Researcher: An aspartate sits in a loop at the centre of this site. The target is a bacterial protein of the dopa 4,5-dioxygenase family.

Target sequence: MSPEDIREYHAHIYYDAETQRAAAELRAALAERFDVALGRWRDEPVGPHPKAMYQVAFTPELFAEFVPWLMLNRRGLTILVHPDTGQDVPDHEDHPLWLGEKLDLDIEKLRAFARA

Starting nanobody, numbered sequentially along its chain: QVQLQESGGGSVQPGGSLTLSCAASGYTDSNYAMGWFRQAPGKENEGVAAITAKGSYTTYADSVKGRFTISRDNAKDTVYLRMNSLKPEDTAIYYCASGWGIVLSTDSAAYWGQGTQVTVSS

Computed backbone of the complex, before any changes:
Amino acid sequence: MSPEDIREYHAHIYYDAETQRAAAELRAALAERFDVALGRWRDEPVGPHPKAMYQVAFTPELFAEFVPWLMLNRRGLTILVHPDTGQDVPDHEDHPLWLGEKLDLDIEKLRAFARA
Amino acid sequence: QVQLQESGGGSVQPGGSLTLSCAASGYTDSNYAMGWFRQAPGKENEGVAAITAKGSYTTYADSVKGRFTISRDNAKDTVYLRMNSLKPEDTAIYYCASGWGIVLSTDSAAYWGQGTQVTVSS
């Protein structure tokens, strides 16, 4: 697998009731600064994600600017960054980049979806 | 609720031009990518063009590069597809789509318009 095969990246910004304001401030700041696609607020765990989060999709061209900006501006939030290679299980299990605390993803939910 | 409305379809002769429009409504608190897909009779859905939320990145299917241009006017929440040098093979129903990814596919698009017919007849 080559980095050239990566069409986009996803960042998942995790939060809870106590950090929702920080997540909202981060969301507004990154949307103002970068040409990214914002997913909906997911206030309950969905898919492999064990906590509330929202997704940010971005191009490979933005990686070198956006990811360091997240490192510096994440406001203490945990962020998962992964490529979209078209294979959900490896993308989350083998190719994650964690900023902050690594969370336990429910990979078996992804495996079950892939078999169906 | 998010709604997408296409307009601008019609019939033209080969070599002609059309501009499709897609007006979006119902978005709150999101940046979203927009794109155009098409489906010819008896064929699978094909991605045509996509544009990022602020318009800084666009993609095109190889079959339309140099002939089609995607653009957006965010003050109007509208995306355009200007189609030049149209060929009979461009005949299809064209669908506007949006979603939370950058590269839109039929699997990753969250919202779809009802489609607008483009017919290029010789």
């Amino acid at each position: 697998m080559s980095p050239e095969d990566i069409r986009e990246y996803h960042a998942h910004i995790y939060y809870d009731a106590e950090t929702q304001r920080a997540a909202a401030e981060l969301r507004a700041a990154l949307a103002e600064r970068f040409d990214v696609a914002l997913g909906r607020w997911r206030d309950e765990p969905v898919g492999p994600h064990p906590k509330a989060m929202y997704q940010v999709a971005f191009t490979p061209e933005l990686f070198a600017e956006f990811v360091p900006w997240l490192m510096l501006n994440r406001r203490g939030l945990t962020i998962l960054v992964h490529p979209d290679t078209g294979q959900d299980v490896p993308d989350h299990e083998d190719h994650p980049l964690w900023l902050g605390e690594k969370l336990d993803l429910d990979i078996e939910k992804l495996r079950a979806f892939a078999r169906a | 609720q998010v709604q997408l409305q296409e307009s601008g379809g019609g019939s033209v002769q080969p070599g002609g031009s059309l501009t499709l429009s897609c007006a979006a409504s119902g978005y709150t608190d999101s940046n979203y990518a927009m794109g155009w897909f098409r489906q010819a009779p008896g064929k699978e859905n094909e991605g045509v063009a996509a544009i990022t939320a602020k318009g800084s990145y666009t993609t095109y299917a190889d079959s339309v590069k140099g002939r089609f241009t995607i653009s957006r006017d965010n003050a109007k929440d509208t995306v355009y597809l200007r189609m030049n040098s149209l060929k009979p093979e461009d005949t299809a129903i064209y669908y506007c789509a949006s979603g939370w990814g950058i590269v839109l596919s039929t699997d990753s698009a969250a919202y779809w318009g009802q489609g607008t017919q483009v017919t290029v007849s010789s």

Modeller: That is the target's D35, which the binder's CDR2 surrounds with hydrogen bonds. Every structure and binding effect here is computed, not measured. Each variant is compared with the template, the best design so far.

Researcher: How does S105G+S108T affect predicted affinity?

Modeller: It falls sharply, and no reliable pose emerges. Neither CDR3 serine holds a lasting target contact, so contacts don't explain it.

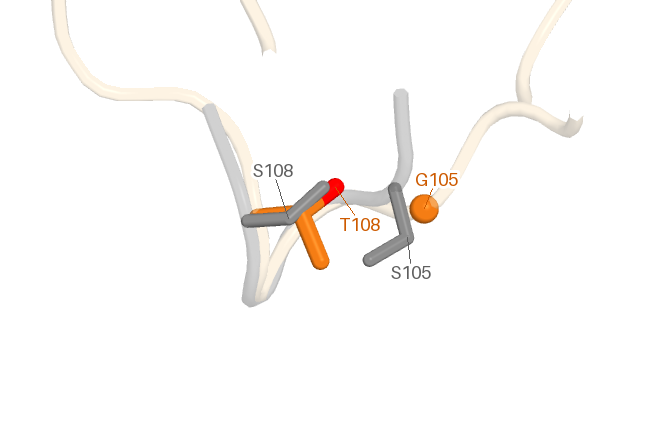
S105G+S108T on the earlier pose, with old side chains gray, new ones orange and no target residue (blue elsewhere) near enough to draw. These views use one predicted model apiece and draw its polar contacts as dashes; the text goes by what most predictions agree on, which may be fewer bonds.

Researcher: Does G55D+Y57V cost anything?

Modeller: Yes, much predicted binding is lost, along with any dependable pose. In the template's CDR2, G55 hydrogen-bonds to the target's D35 through its backbone, and Y57 rests against the target's T59 and E61. Either change could be responsible.

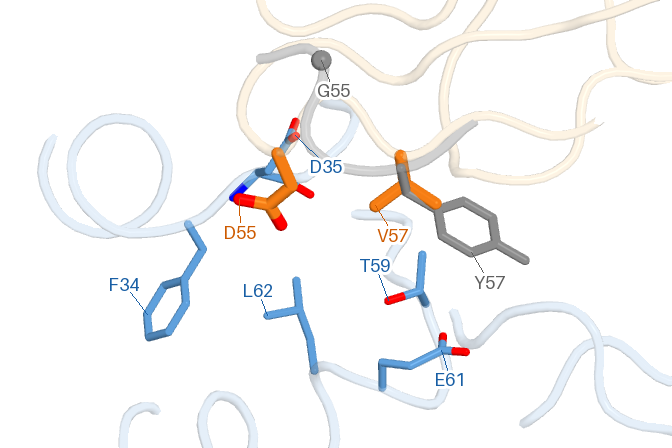
G55D+Y57V on the earlier pose, with target D35, T59 and E61.

Researcher: Is the G99V variant a better binder?

Modeller: Yes, it is predicted to be, and becomes the template. The CDR3 glycine makes no lasting contact, and valine only grazes the target's A37 and L38. The benefit may be indirect: the binder's A33 meets A37 and its K54 bonds to the target's E32 backbone, although its N31 leaves L38.

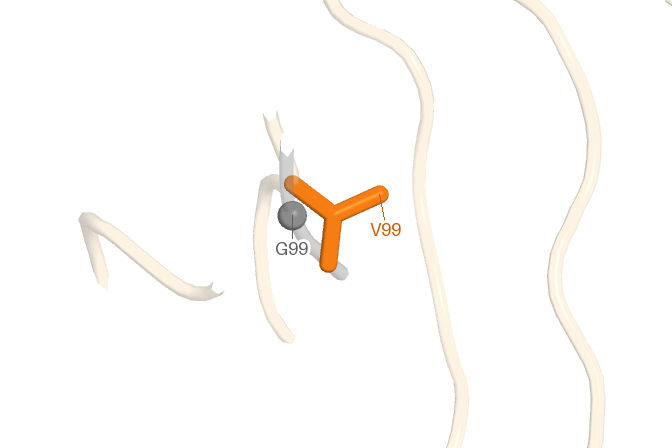
G99V, with no target residue near enough to draw.

Researcher: Explain what A53P does.

Modeller: It enhances predicted binding and is kept. Alanine's backbone bond to the target's D35 gives way to a proline ring lying against the target's V36 and A37, while the binder's N31 regains L38. Proline probably suits this nonpolar patch and may stiffen CDR2.

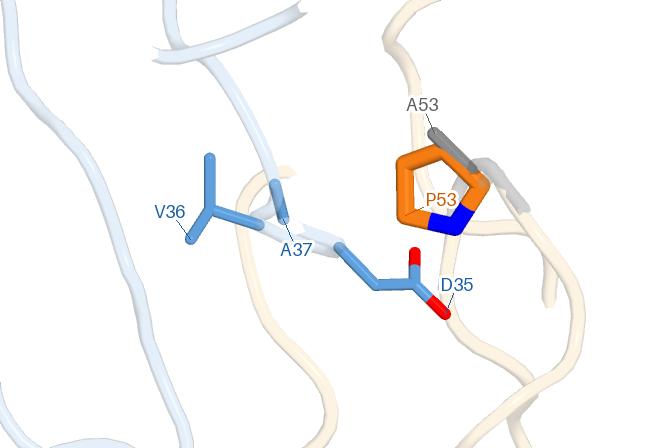
A53P, with target D35, V36 and A37.

Researcher: Does P53E help or harm?

Modeller: It harms predicted binding badly. Glutamate restores the backbone bond to the target's D35, but gives up the ring's packing and brings a negative charge near that aspartate. Both probably count against it.

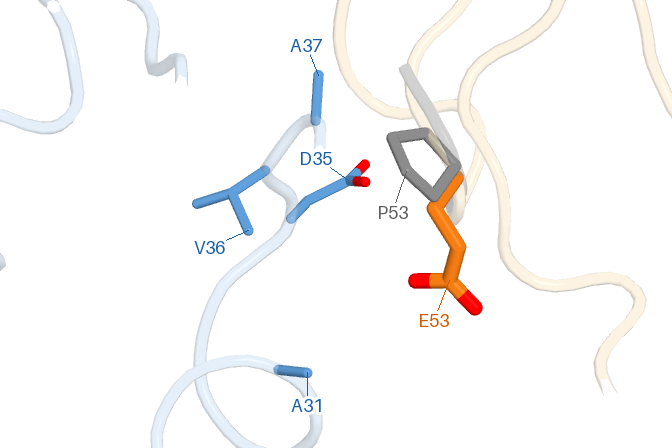
P53E, with target D35, V36 and A37.

Researcher: What happens to predicted affinity with K54D?

Modeller: It drops steeply, with no trustworthy pose. The binder's K54 lies along the target's D35 and hydrogen-bonds to the backbone of its helix residues A31 and E32. Aspartate is short and cannot donate those bonds.

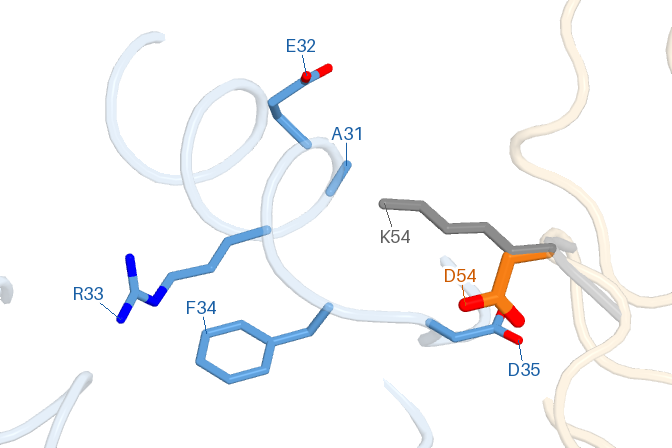
K54D on the earlier pose, with target A31, E32 and D35.

Researcher: Is there a cost to N31Y?

Modeller: No, predicted binding holds, and the template stays. This CDR1 asparagine touches the target's L38 and pairs with its backbone. Tyrosine keeps neither contact, suggesting they are dispensable.

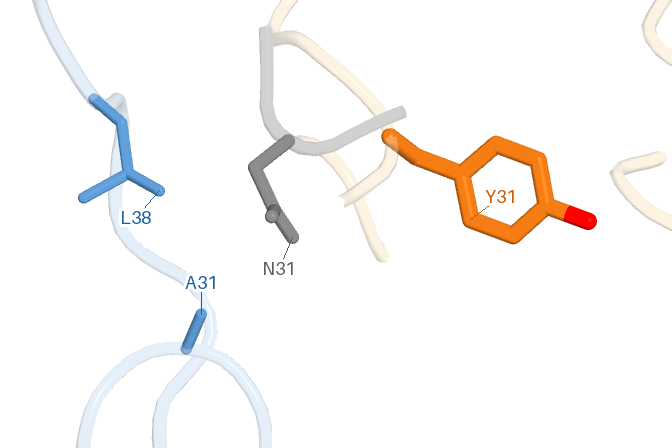
N31Y, with target A31 and L38.

Researcher: Does N31I make a better binder?

Modeller: No, the two are predicted to be on par. Isoleucine retains both kinds of contact with the target's L38, and new hydrogen bonds elsewhere bring no clear benefit. We keep asparagine.

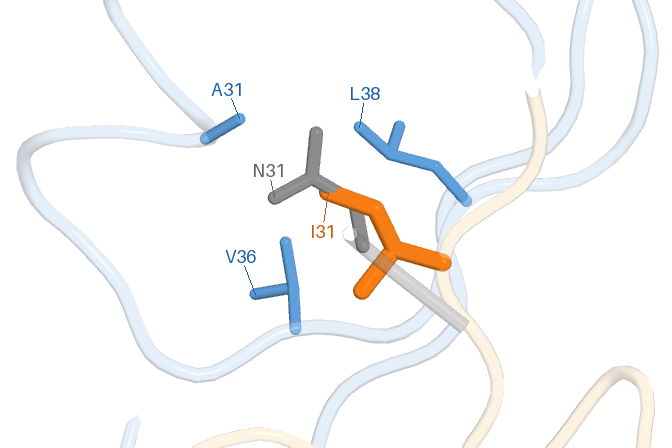
N31I, with target A31, V36 and L38.

Researcher: What does V103N do?

Modeller: It strengthens predicted binding and enters the template. This CDR3 position stops leaning on the target's R7, stays in contact with its E8 and gains a hydrogen bond to its D84. An amide probably suits these acidic surroundings better than valine.

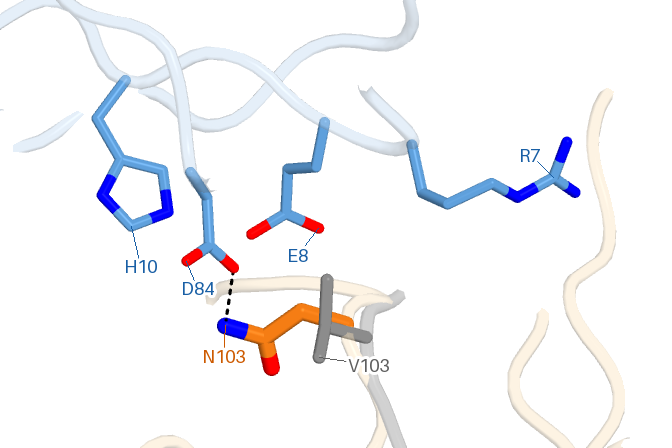
V103N, with target R7, E8 and D84.

Researcher: Plainly, is Y57R a help or a harm?

Modeller: A harm, by prediction. Arginine forms a salt bridge with the target's E61 but loses tyrosine's contacts with its D35 and L62. The bridge from binder D29 to target R27 also goes. The broad aromatic ring seems worth more than the new charge pair.

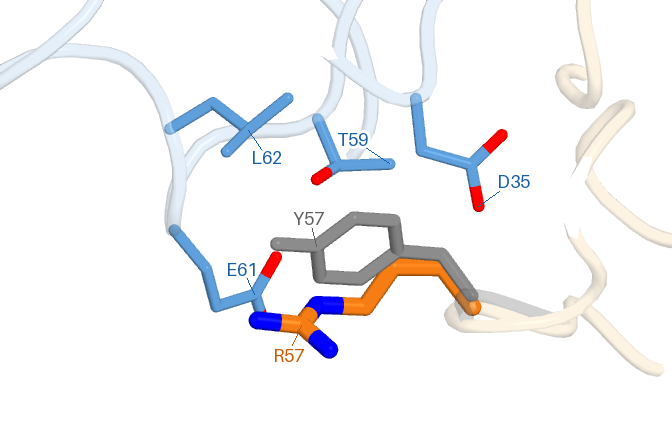
Y57R, with target D35, T59, E61 and L62.

Researcher: Describe the effect of G101R+I102V.

Modeller: Predicted affinity falls a long way. Arginine presses against the target's E8, H10 and A57, where glycine made only faint contact. Valine keeps isoleucine's backbone bond to E8 but no longer reaches the target's T59, and the binder's N103 loses its own bond to E8. Crowding, lost packing or both could explain it.

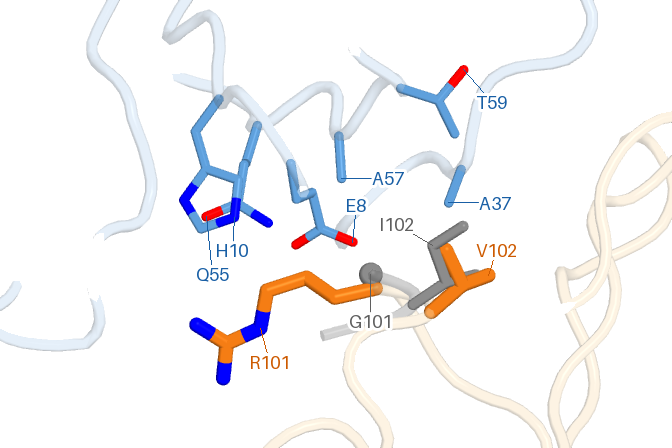
G101R+I102V, with target E8, H10, A57 and T59.

Researcher: Do we lose anything with T52I?

Modeller: Yes, a great deal of predicted binding. The binder's threonine hydrogen-bonds to the target's D35, whereas isoleucine merely rests against D35 and V36. That probably leaves the carboxylate short of a partner. The binder's Y57 also loses the target's D35 and L62.

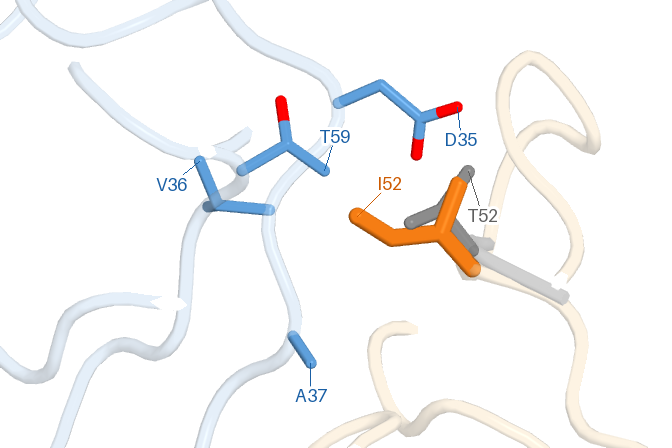
T52I, with target D35 and V36.

Researcher: Is P53D+S56G better than the template?

Modeller: No, it is predicted to be far poorer. Aspartate makes backbone bonds with the target's D35 and V36 but loses proline's contact with its A37. Glycine keeps a backbone bond to D35 but lacks the serine hydroxyl that also held it. The two effects can't be separated.

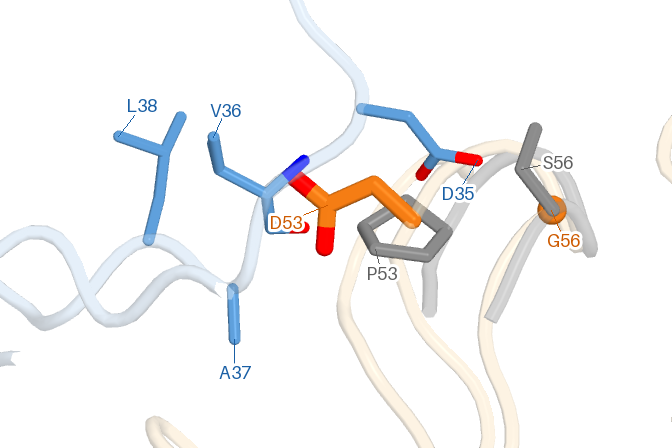
P53D+S56G, with target D35, V36 and A37.

Researcher: Explain the effect of K54M.

Modeller: It severely impairs predicted binding, leaving no convincing pose. Methionine has roughly lysine's reach but no amino group for the target's A31 and E32 backbone. Taken with K54D, this suggests the positive, hydrogen-bonding tip matters.

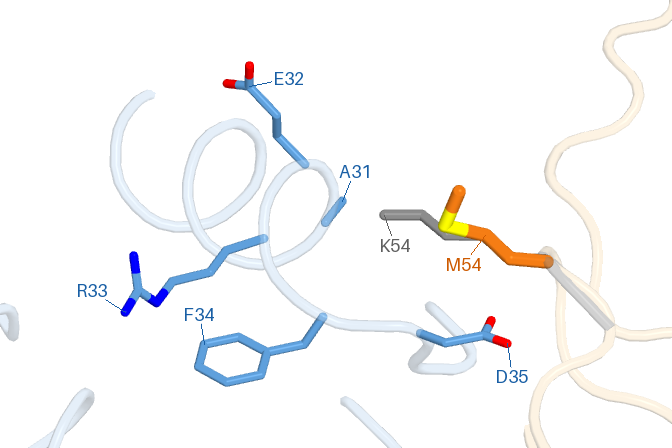
K54M on the earlier pose, with target A31, E32 and D35.

Researcher: Does G55D alone help or harm?

Modeller: Neither, in the prediction, so glycine stays. The backbone bond to the target's D35 survives, though binder D29 loses target R27. This points to Y57V, or the combination, in the earlier pair, although the template has since changed.

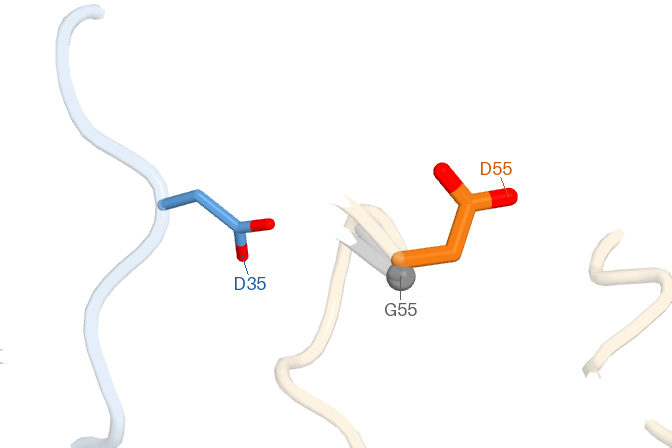
G55D, with target D35.

Researcher: How does predicted affinity respond to P53K?

Modeller: It falls, though less than with glutamate. Lysine makes the backbone bond to the target's D35 but not the packing against its V36 and A37. Since either charge does worse, proline's fit is probably what counts.

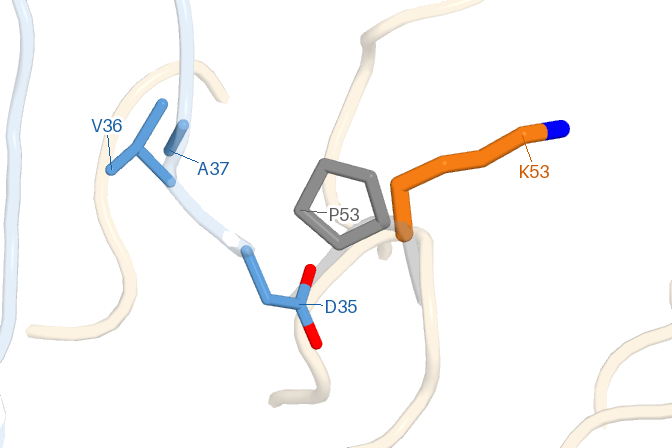
P53K, with target D35, V36 and A37.

Researcher: Does W100P+G101S cost us binding?

Modeller: No, it gains predicted binding, and both changes are kept. Tryptophan's contacts with the target's G39 and R40 give way to a bond between proline's backbone and the target's Q55, while the binder's A110 now meets R40. Serine, like glycine, only brushes the target. Neither change can take the credit alone.

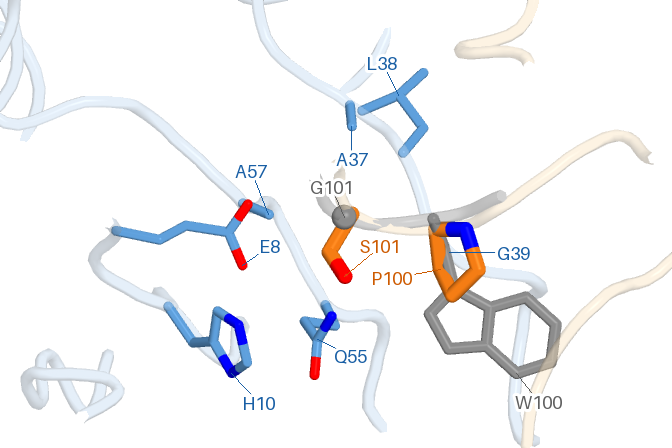
W100P+G101S, with target E8, H10, G39 and Q55.

Researcher: Which design is best overall?

Modeller: The one carrying A53P+G99V+W100P+G101S+V103N. It is predicted to bind far better than the start, with a confidently modelled interface.

Final sequence: QVQLQESGGGSVQPGGSLTLSCAASGYTDSNYAMGWFRQAPGKENEGVAAITPKGSYTTYADSVKGRFTISRDNAKDTVYLRMNSLKPEDTAIYYCASVPSINLSTDSAAYWGQGTQVTVSS

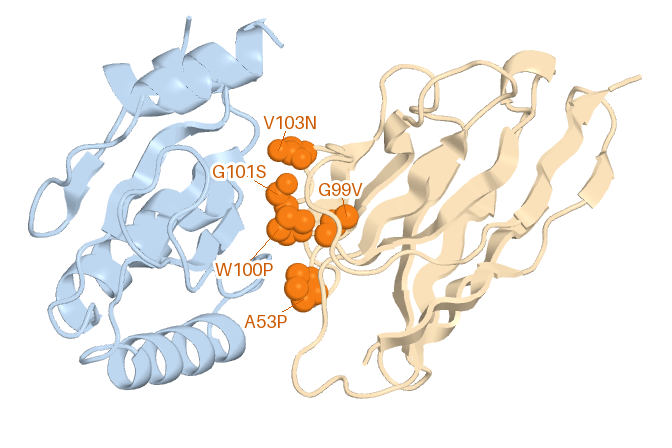
The final complex, target pale blue and binder pale orange, with side chains that differ from the start as orange spheres.

Researcher: What does this target want from a binder?

Modeller: The predictions favor a CDR2 wrapped around the target's D35, with hydroxyls at binder positions 52 and probably 56. They favor proline at 53 against the target's V36 and A37, lysine at 54 for its A31 and E32 backbone, and tyrosine at 57 across its T59, E61 and L62.

In CDR3, they favor valine at 99, proline and serine together at 100 and 101, a backbone bond from I102 to the target's E8, and asparagine at 103 for its D84. Binder positions 31 and 55 tolerate the changes tried singly.

They argue against charge at 53, a nonpolar residue at 52, and replacing the binder's K54 or Y57. They also disfavor G101R+I102V and S105G+S108T, the latter a reminder that residues without target contacts can still matter.